The target was an acetyltransferase of the GNAT family from Roseobacteraceae, possibly a single domain of a larger protein. Its site combined hydrophobic patches on helices and strands with loops offering backbone groups and charged side chains.

Target sequence: MGMVRTMKLEFQSKRLHFRPLVEGDIDIELALWTDPEVVRFIAGEVSTVEEIRELMPVVTKRAGSGCIGIWCLIEKTTNEKIGHAALLPLPTDAEDTEFEMLQSDQWPDRDIEIGFVLKRSTWGAGYATEACARLVEFAFLEASVETIYATTNHQNLASQNVLKKCGFQDLGLIRAFAGHYPGFKIERQNY

The starting design, a 63-residue minibinder, presented mainly its second helix: MSEEAKEVERLIRELFRKPKGKDRFIVSLLYAYFLELIAKGSEAGVSFEELARILREFIARYD

The predicted pose of the binder on its target:
Amino acid sequence: MGMVRTMKLEFQSKRLHFRPLVEGDIDIELALWTDPEVVRFIAGEVSTVEEIRELMPVVTKRAGSGCIGIWCLIEKTTNEKIGHAALLPLPTDAEDTEFEMLQSDQWPDRDIEIGFVLKRSTWGAGYATEACARLVEFAFLEASVETIYATTNHQNLASQNVLKKCGFQDLGLIRAFAGHYPGFKIERQNY
Amino acid sequence: MSEEAKEVERLIRELFRKPKGKDRFIVSLLYAYFLELIAKGSEAGVSFEELARILREFIARYD
């Protein structure tokens, strides 16, 4: 006799509550993607309100039994949304992807990347490091992910420092998104 | 793979070759949904036809 536990997609760090992003979270997505300082090292240009609205049904869907997708980050004491964090597949190149090797009922847990984007007003308080560390813990201990990657912009030293603080190994430039980017990884076996 | 899955694969390959800019994490999500469709079929919550439509819209943005 035993109980089957489903994967819990809501969890907490010291200061943050994590829950799946939903369509009502368009307010935080607007705050992130229309701020030129937030997007500087990611998109490089802001998004329009219409673009963000059209994407909300897409960005709120999940995969991999729920562990692949985007979480809304909420500061516990103020109940303020501060940004989002994500676990997403990391495509290197379509030519390197073996589409025929995918198996029914099994999400490929290799080549998973982590990302996080926070409102400018929350920078400098260690929230990115806290969010990254907690999502890594979820991925390794609850979602059975074995390796997590991250890619950054060459000039985004703050993001690179967050990854190093969380124990990611610097890989130098790696192939991702049909290009080369500063890459990092952390492995469950060393966690 | 079915004809619909092959069409989505072709679109994914085309999308991967284009500059990503602000849409990079959206591209990763669309790829994730393709992987989910392959793994789960009708249980994935999105169809190959709908995914192909979305992919064509994104590819058009880069042309």
């Amino acid at each position: 006799m035993g109980m089957v536990r489903t994967m819990k997609l809501e969890f907490q760090s010291k200061r943050l509550h994590f829950r799946p992003l939903v369509e009502g979270d368009i307010d935080i997505e607007l705050a992130l993607w229309t701020d030129p300082e937030v997007v500087r090292f990611i998109a490089g240009e802001v998004s329009t309100v219409e673009e963000i609205r059209e994407l909300m049904p897409v960005v709120t869907k999940r995969a991999g039994s729920g562990c692949i997708g985007i979480w809304c980050l909420i500061e516990k004491t103020t109940n303020e949304k501060i940004g989002h964090a994500a676990l997403l597949p990391l495509p290197t190149d379509a030519e390197d992807t073996e589409f025929e090797m995918l198996q029914s009922d099994q999400w490929p847990d290799r080549d998973i990347e982590i990302g996080f984007v926070l409102k400018r007003s929350t920078w400098g308080a260690g929230y990115a490091t806290e969010a990254c560390a907690r999502l890594v813990e979820f991925a390794f201990l609850e979602a059975s992910v074995e390796t997590i990657y991250a890619t950054t912009n060459h000039q985004n030293l703050a993001s690179q420092n967050v990854l190093k603080k969380c124990g990611f190994q610097d890989l130098g430039l790696i192939r991702a998104f049909a290009g080369h980017y500063p890459g990092f990884k952390i492995e469950r076996q060393n966690y | 793979m079915s004809e619909e899955a092959k069409e989505v694969e072709r679109l994914i390959r085309e999308l991967f070759r284009k500059p990503k800019g602000k849409d990079r994490f959206i591209v990763s999500l669309l790829y994730a949904y393709f992987l989910e469709l392959i793994a789960k079929g009708s249980e994935a919550g999105v169809s190959f036809e709908e995914l192909a439509r979305i992919l064509r819209e994104f590819i058009a943005r880069y042309d």

All structures and binding effects here were computed, and experiments might show otherwise.

## Candidate 1

F16Q/Y33F was predicted to diminish binding relative to the starting design, and no reliable pose emerged. Binder Phe16 had rested against target Pro91 and Ala94, while Tyr33 hydrogen-bonded to the backbone of target Val58 and Lys61. Glutamine offers less hydrophobic surface and phenylalanine lacks the hydroxyl, so either loss could have mattered.

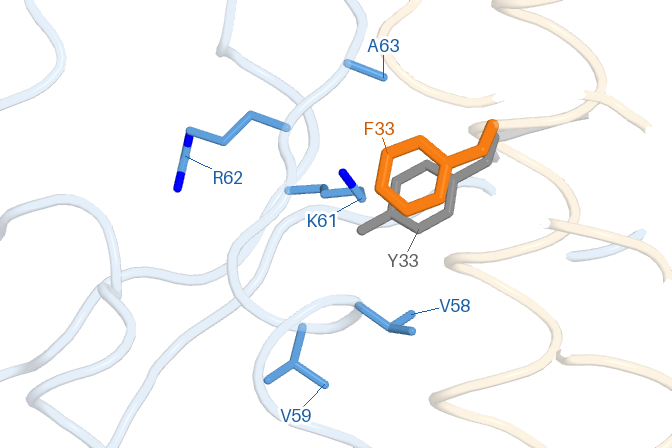
Y33F is shown with the old side chain gray, the new one orange, and target residues including Val58 and Lys61 blue. Throughout, dashed lines are the polar contacts of just the one model drawn; the description keeps to bonds found in a majority of the models.

## Candidate 2

K22E/I38V was predicted to diminish binding sharply, leaving the pose uncertain. Binder Lys22 had formed salt bridges with target Glu45 and Glu51, which would probably repel a glutamate. Valine also shortened binder Ile38, which had touched target Leu102.

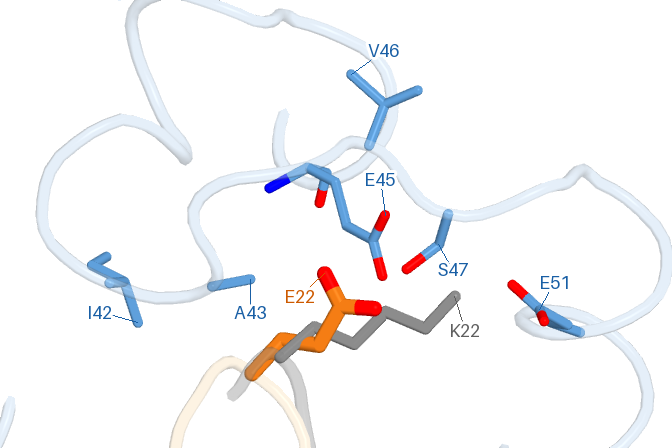
K22E is overlaid on the earlier pose near target Glu45 and Glu51.

## Candidate 3

F25M/V46Y was predicted to boost binding and became the running best. Binder Met25 kept the phenylalanine's contacts with target Trp33, Ile70 and His84 and added Leu88, perhaps because a flexible chain followed this hydrophobic surface better. Binder Tyr46 grazed target Lys61, Arg62 and Ala63, where valine had made no lasting contact. Neither change could be credited alone.

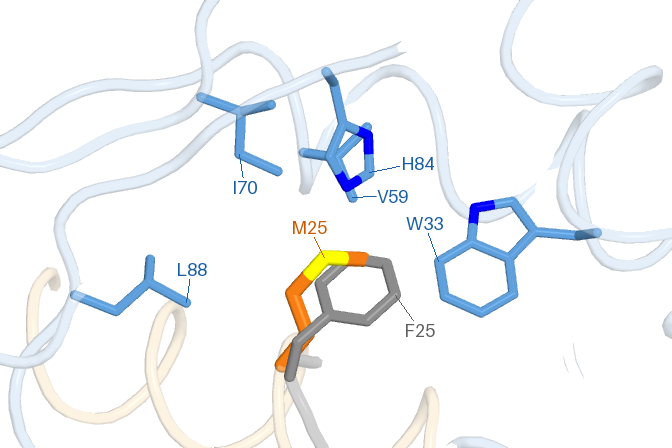
F25M is shown among target Trp33, Ile70, His84 and Leu88.

## Candidate 4

On its own, L35E was predicted to diminish binding greatly, and the binder could not be placed reliably. Its Leu35 had nestled against target Leu102, Trp107 and Pro108. A carboxylate there would probably shed water without finding a compensating partner.

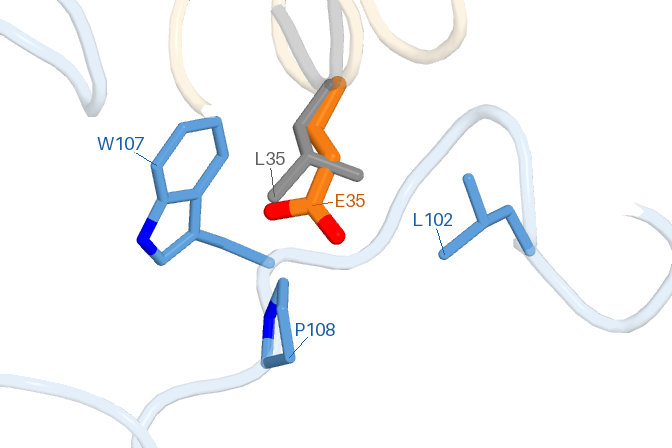
L35E is overlaid on the earlier pose beside target Leu102, Trp107 and Pro108.

## Candidate 5

The single change A39T was predicted to boost binding and was carried forward. Binder Ala39 had made a backbone hydrogen bond with target Ser104; threonine instead lay against Leu102 and Gln103, plausibly filling space that alanine left open. Elsewhere, binder Arg13 gained a hydrogen bond to the backbone of target Thr97.

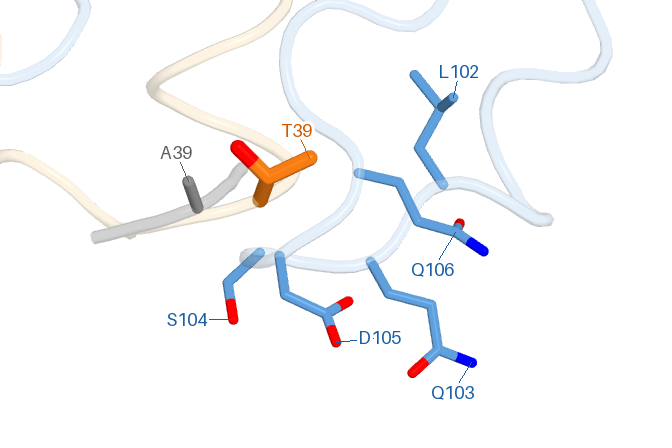
A39T is shown beside target Leu102, Gln103 and Ser104.

## Candidate 6

R13K/L35E was predicted to diminish binding severely and gave no dependable pose. Binder Arg13 had hydrogen-bonded to the backbone of target Ala94 and Thr97, a span lysine might struggle to bridge. However, L35E, here replacing a leucine against target Phe99 and Trp107, had already caused a large drop alone.

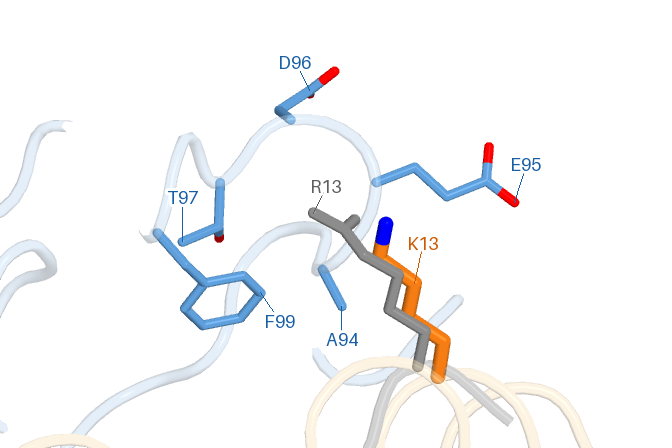
R13K is overlaid on the earlier pose near target Ala94, Thr97 and Phe99.

## Candidate 7

For K22P/L30K, the prediction was greatly diminished binding, with no clear placement. Binder Lys22 had touched target Ala43 and paired with Glu51, and proline offers little reach toward that surface. Replacing binder Leu30 with lysine also put a charge where hydrocarbon had met target Val58. Their effects could not be separated.

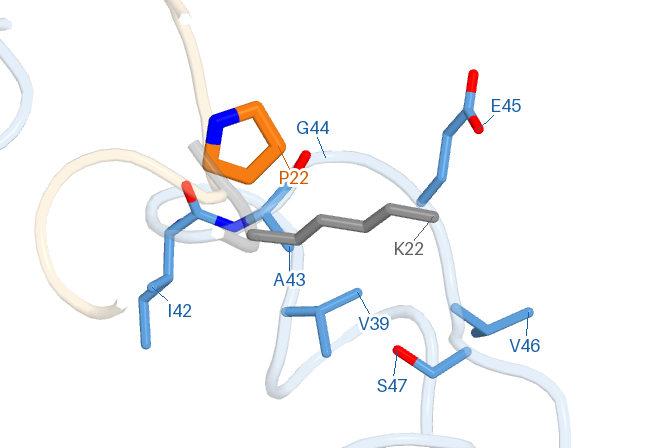
K22P is overlaid on the earlier pose near target Ile42, Ala43 and Glu45.

## Candidate 8

F34L/R61I was predicted to diminish binding. Binder Leu34 still touched target Phe99, though without an aromatic ring. On the binder's third helix, Ile61 lay against target Glu51 and Glu54 but could not keep arginine's salt bridge to Glu54. Binder Lys22 also lost its pairing with Glu51, so weaker charge complementarity may have contributed.

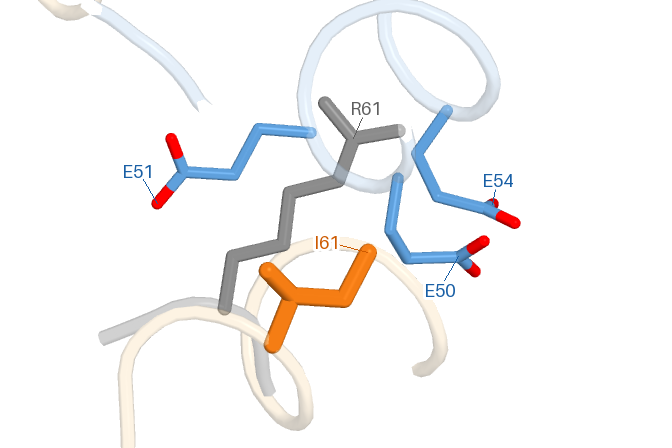
R61I is shown near target Glu51 and Glu54, with the old binder overlaid on the new pose.

## Candidate 9

L30M/E36L was predicted to diminish binding steeply, and the pose was unresolved. Binder Glu36 had touched target Ala63 and hydrogen-bonded to the Gly64 backbone, which a leucine side chain cannot do. Methionine for binder Leu30, beside target Val58, was chemically milder, but its share remained unknown.

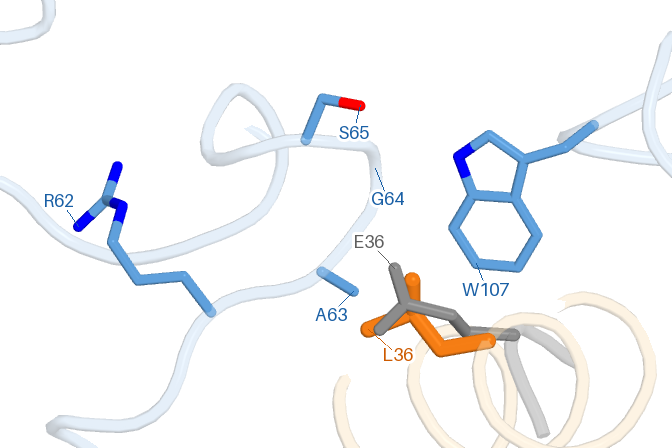
E36L is overlaid on the earlier pose near target Ala63, Gly64 and Trp107.

## Candidate 10

With R13Q/A32L, binding was predicted to diminish greatly. Binder Gln13 still touched target Ala94 but lost arginine's backbone hydrogen bonds and its contact with Phe99. Binder Leu32 kept alanine's contacts with target Pro89 and Trp107 and added Ala63 and Ile68. Its bulk may have nudged the helix, since binder Tyr33 lost its hydrogen bonds to target Val58 and Lys61.

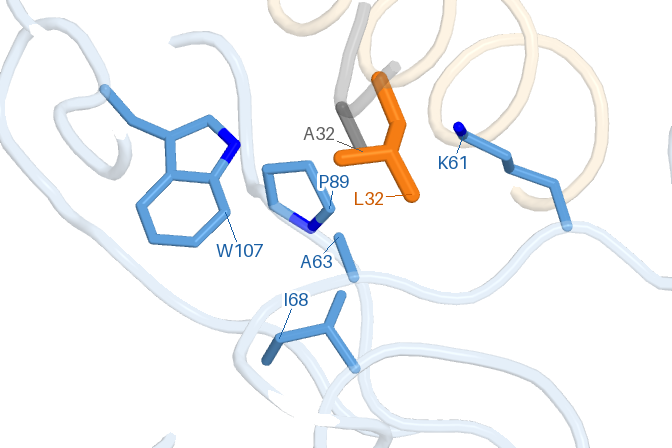
A32L is shown among target Ala63, Ile68, Pro89 and Trp107.

## Candidate 11

L29Y/F34R was predicted to diminish binding drastically, without a trustworthy pose. Binder Leu29 had fitted among target Val59, Ile70 and Leu88, where tyrosine may have been too large and polar. Arginine in place of binder Phe34 also removed an aromatic partner for target Phe99.

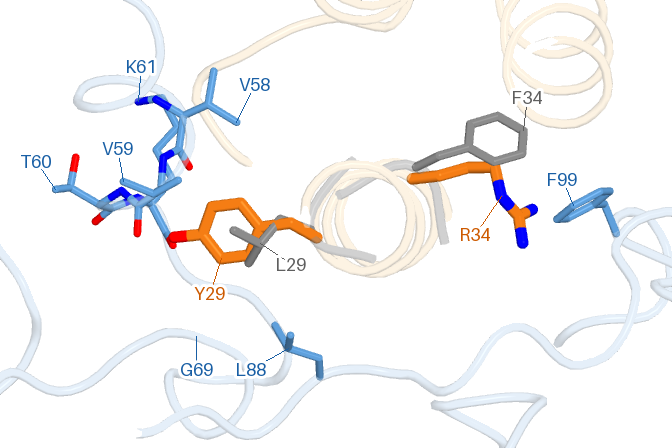
L29Y/F34R is overlaid on the earlier pose near target Val59, Leu88 and Phe99.

## Candidate 12

R13K/Y46V was predicted to diminish binding. Binder Lys13 only brushed target Ala94, Glu95 and Phe99 and lacked arginine's backbone hydrogen bonds, suggesting that positive charge alone was insufficient. Returning binder position 46 to valine also removed a contact with target Lys61, so the cause stayed ambiguous.

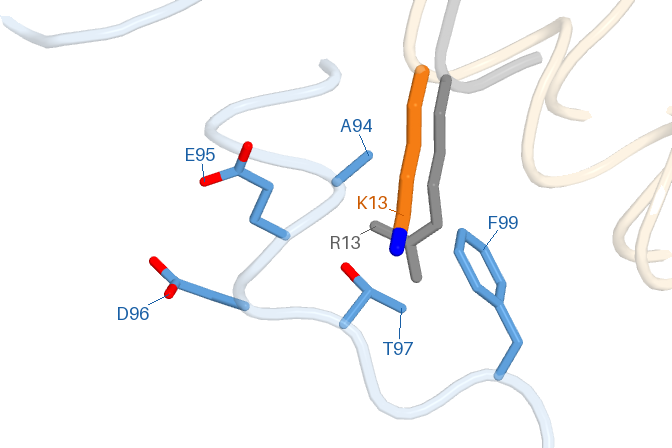
R13K is shown near target Ala94, Glu95 and Phe99.

## Candidate 13

I26N alone was predicted to diminish binding. Binder Asn26 touched target Leu55 just as isoleucine had, so the contacts did not explain the drop. A polar amide was probably a poorer match for leucine, and asparagine also tends to destabilize helices.

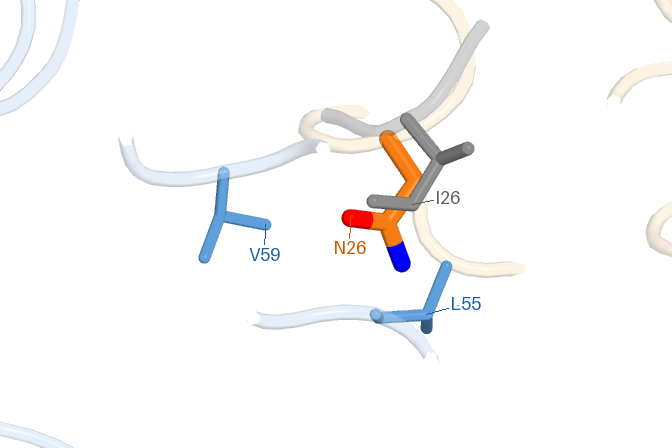
I26N is shown beside target Leu55 and Val59.

## Candidate 14

E36Q was predicted to diminish binding sharply, and no convincing pose remained. Binder Glu36 had met target Ala63 and accepted a hydrogen bond from the Gly64 backbone. Since glutamine is nearly the same size, the charged carboxylate, a stronger acceptor, was probably what this loop favored.

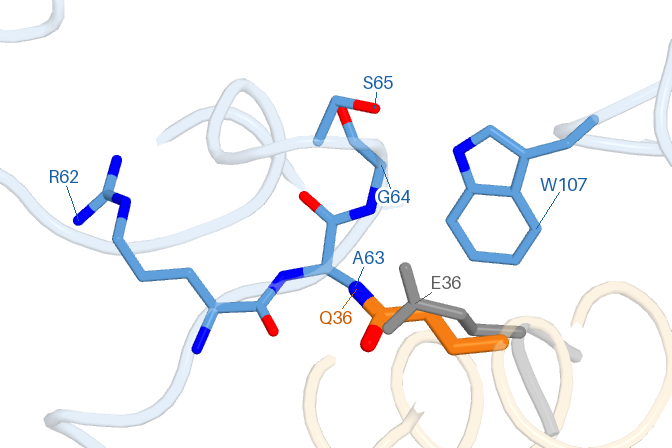
E36Q is overlaid on the earlier pose near target Ala63 and Gly64.

## Candidate 15

Y31E was predicted to diminish binding greatly, leaving the binder's position in doubt. Its Tyr31 had lain against target Pro89, Pro91 and Phe99. Proline and phenylalanine rings pair well with an aromatic face, which the smaller, charged glutamate could not supply.

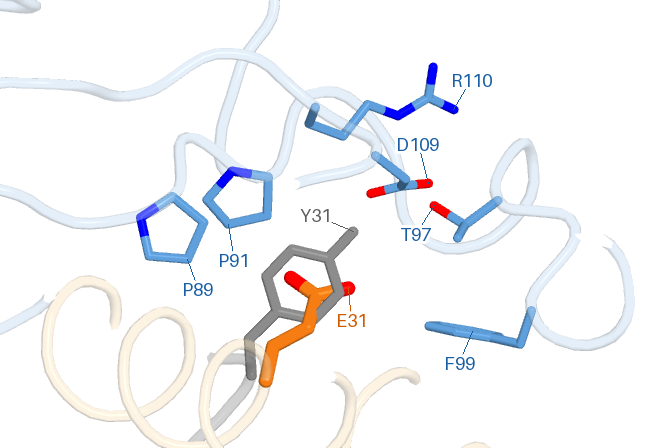
Y31E is overlaid on the earlier pose near target Pro89, Pro91 and Phe99.

## Candidate 16

The pair F16Y/G21Y was predicted to diminish binding. Binder Tyr16 kept target Pro91 but exchanged Ala94 for Asp93. Binder Tyr21 leaned on target Ile42, which glycine had only skimmed. These contacts gave no clear explanation, though losing glycine may have strained the binder's loop.

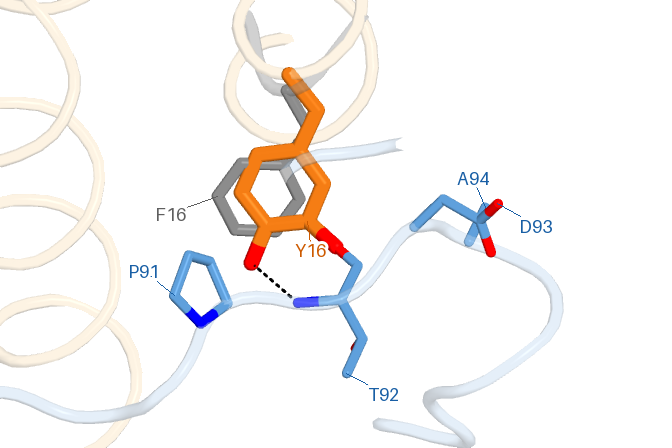
F16Y is shown near target Pro91, Asp93 and Ala94.

## Candidate 17

K22F/G45P was predicted to boost binding and became the running best. Binder Phe22 gave up lysine's Ala43 contact and Glu51 salt bridge, settling among target Trp33, Ser47, Glu51, Ile52, Leu55 and Val59. Binder Pro45 touched target Lys61, where glycine had made no persistent contact. Hydrophobic burial plausibly outweighed the lost ion pair, although proline may also have helped by stiffening its loop.

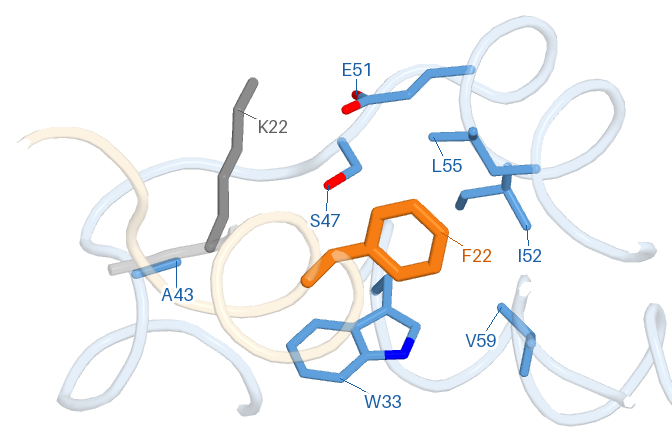
K22F is shown among target Trp33, Glu51, Ile52, Leu55 and Val59.

## The final design

Candidate 17 was the best overall, carrying K22F/F25M/A39T/G45P/V46Y. It had a confidently modelled interface and was predicted to bind far better than the starting design.

Final sequence: MSEEAKEVERLIRELFRKPKGFDRMIVSLLYAYFLELITKGSEAPYSFEELARILREFIARYD

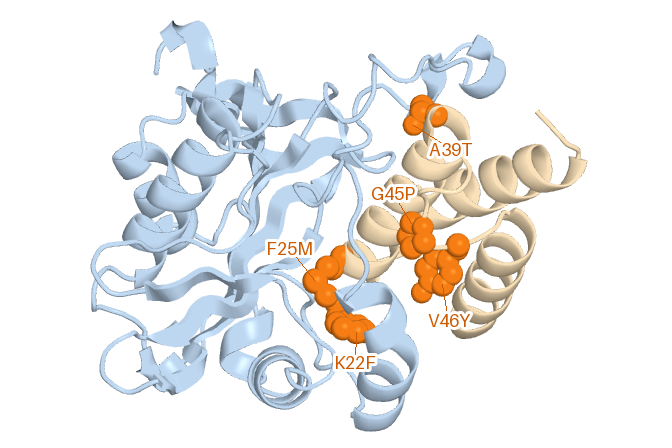
The final complex is shown with the target pale blue, the binder pale orange and the changed side chains as orange spheres.

The predictions favored a largely hydrophobic second helix. Binder Phe22, Met25, Ile26 and Leu29 covered the patch formed by target Trp33, Leu55, Val59, Ile70 and Leu88. Binder Tyr31, Phe34 and Leu35 gathered around target Phe99, with small Ala32 beside Pro89 and Trp107, and Thr39 against Leu102.

Polar anchors completed the fit: binder Glu36 to the target's Gly64 backbone, Tyr33 to that of Val58 and Lys61, Arg13 to that of Ala94 and Thr97, and Arg61 to the Glu51 and Glu54 side chains.

Single changes gave the clearest guidance, favoring threonine over alanine at binder position 39 and disfavoring glutamate at 31 or 35, asparagine at 26 and loss of the carboxylate at 36. Paired changes argued, less certainly, against extra bulk at 29 or 32, glutamate or proline at 22, and replacing Arg13 or Tyr33.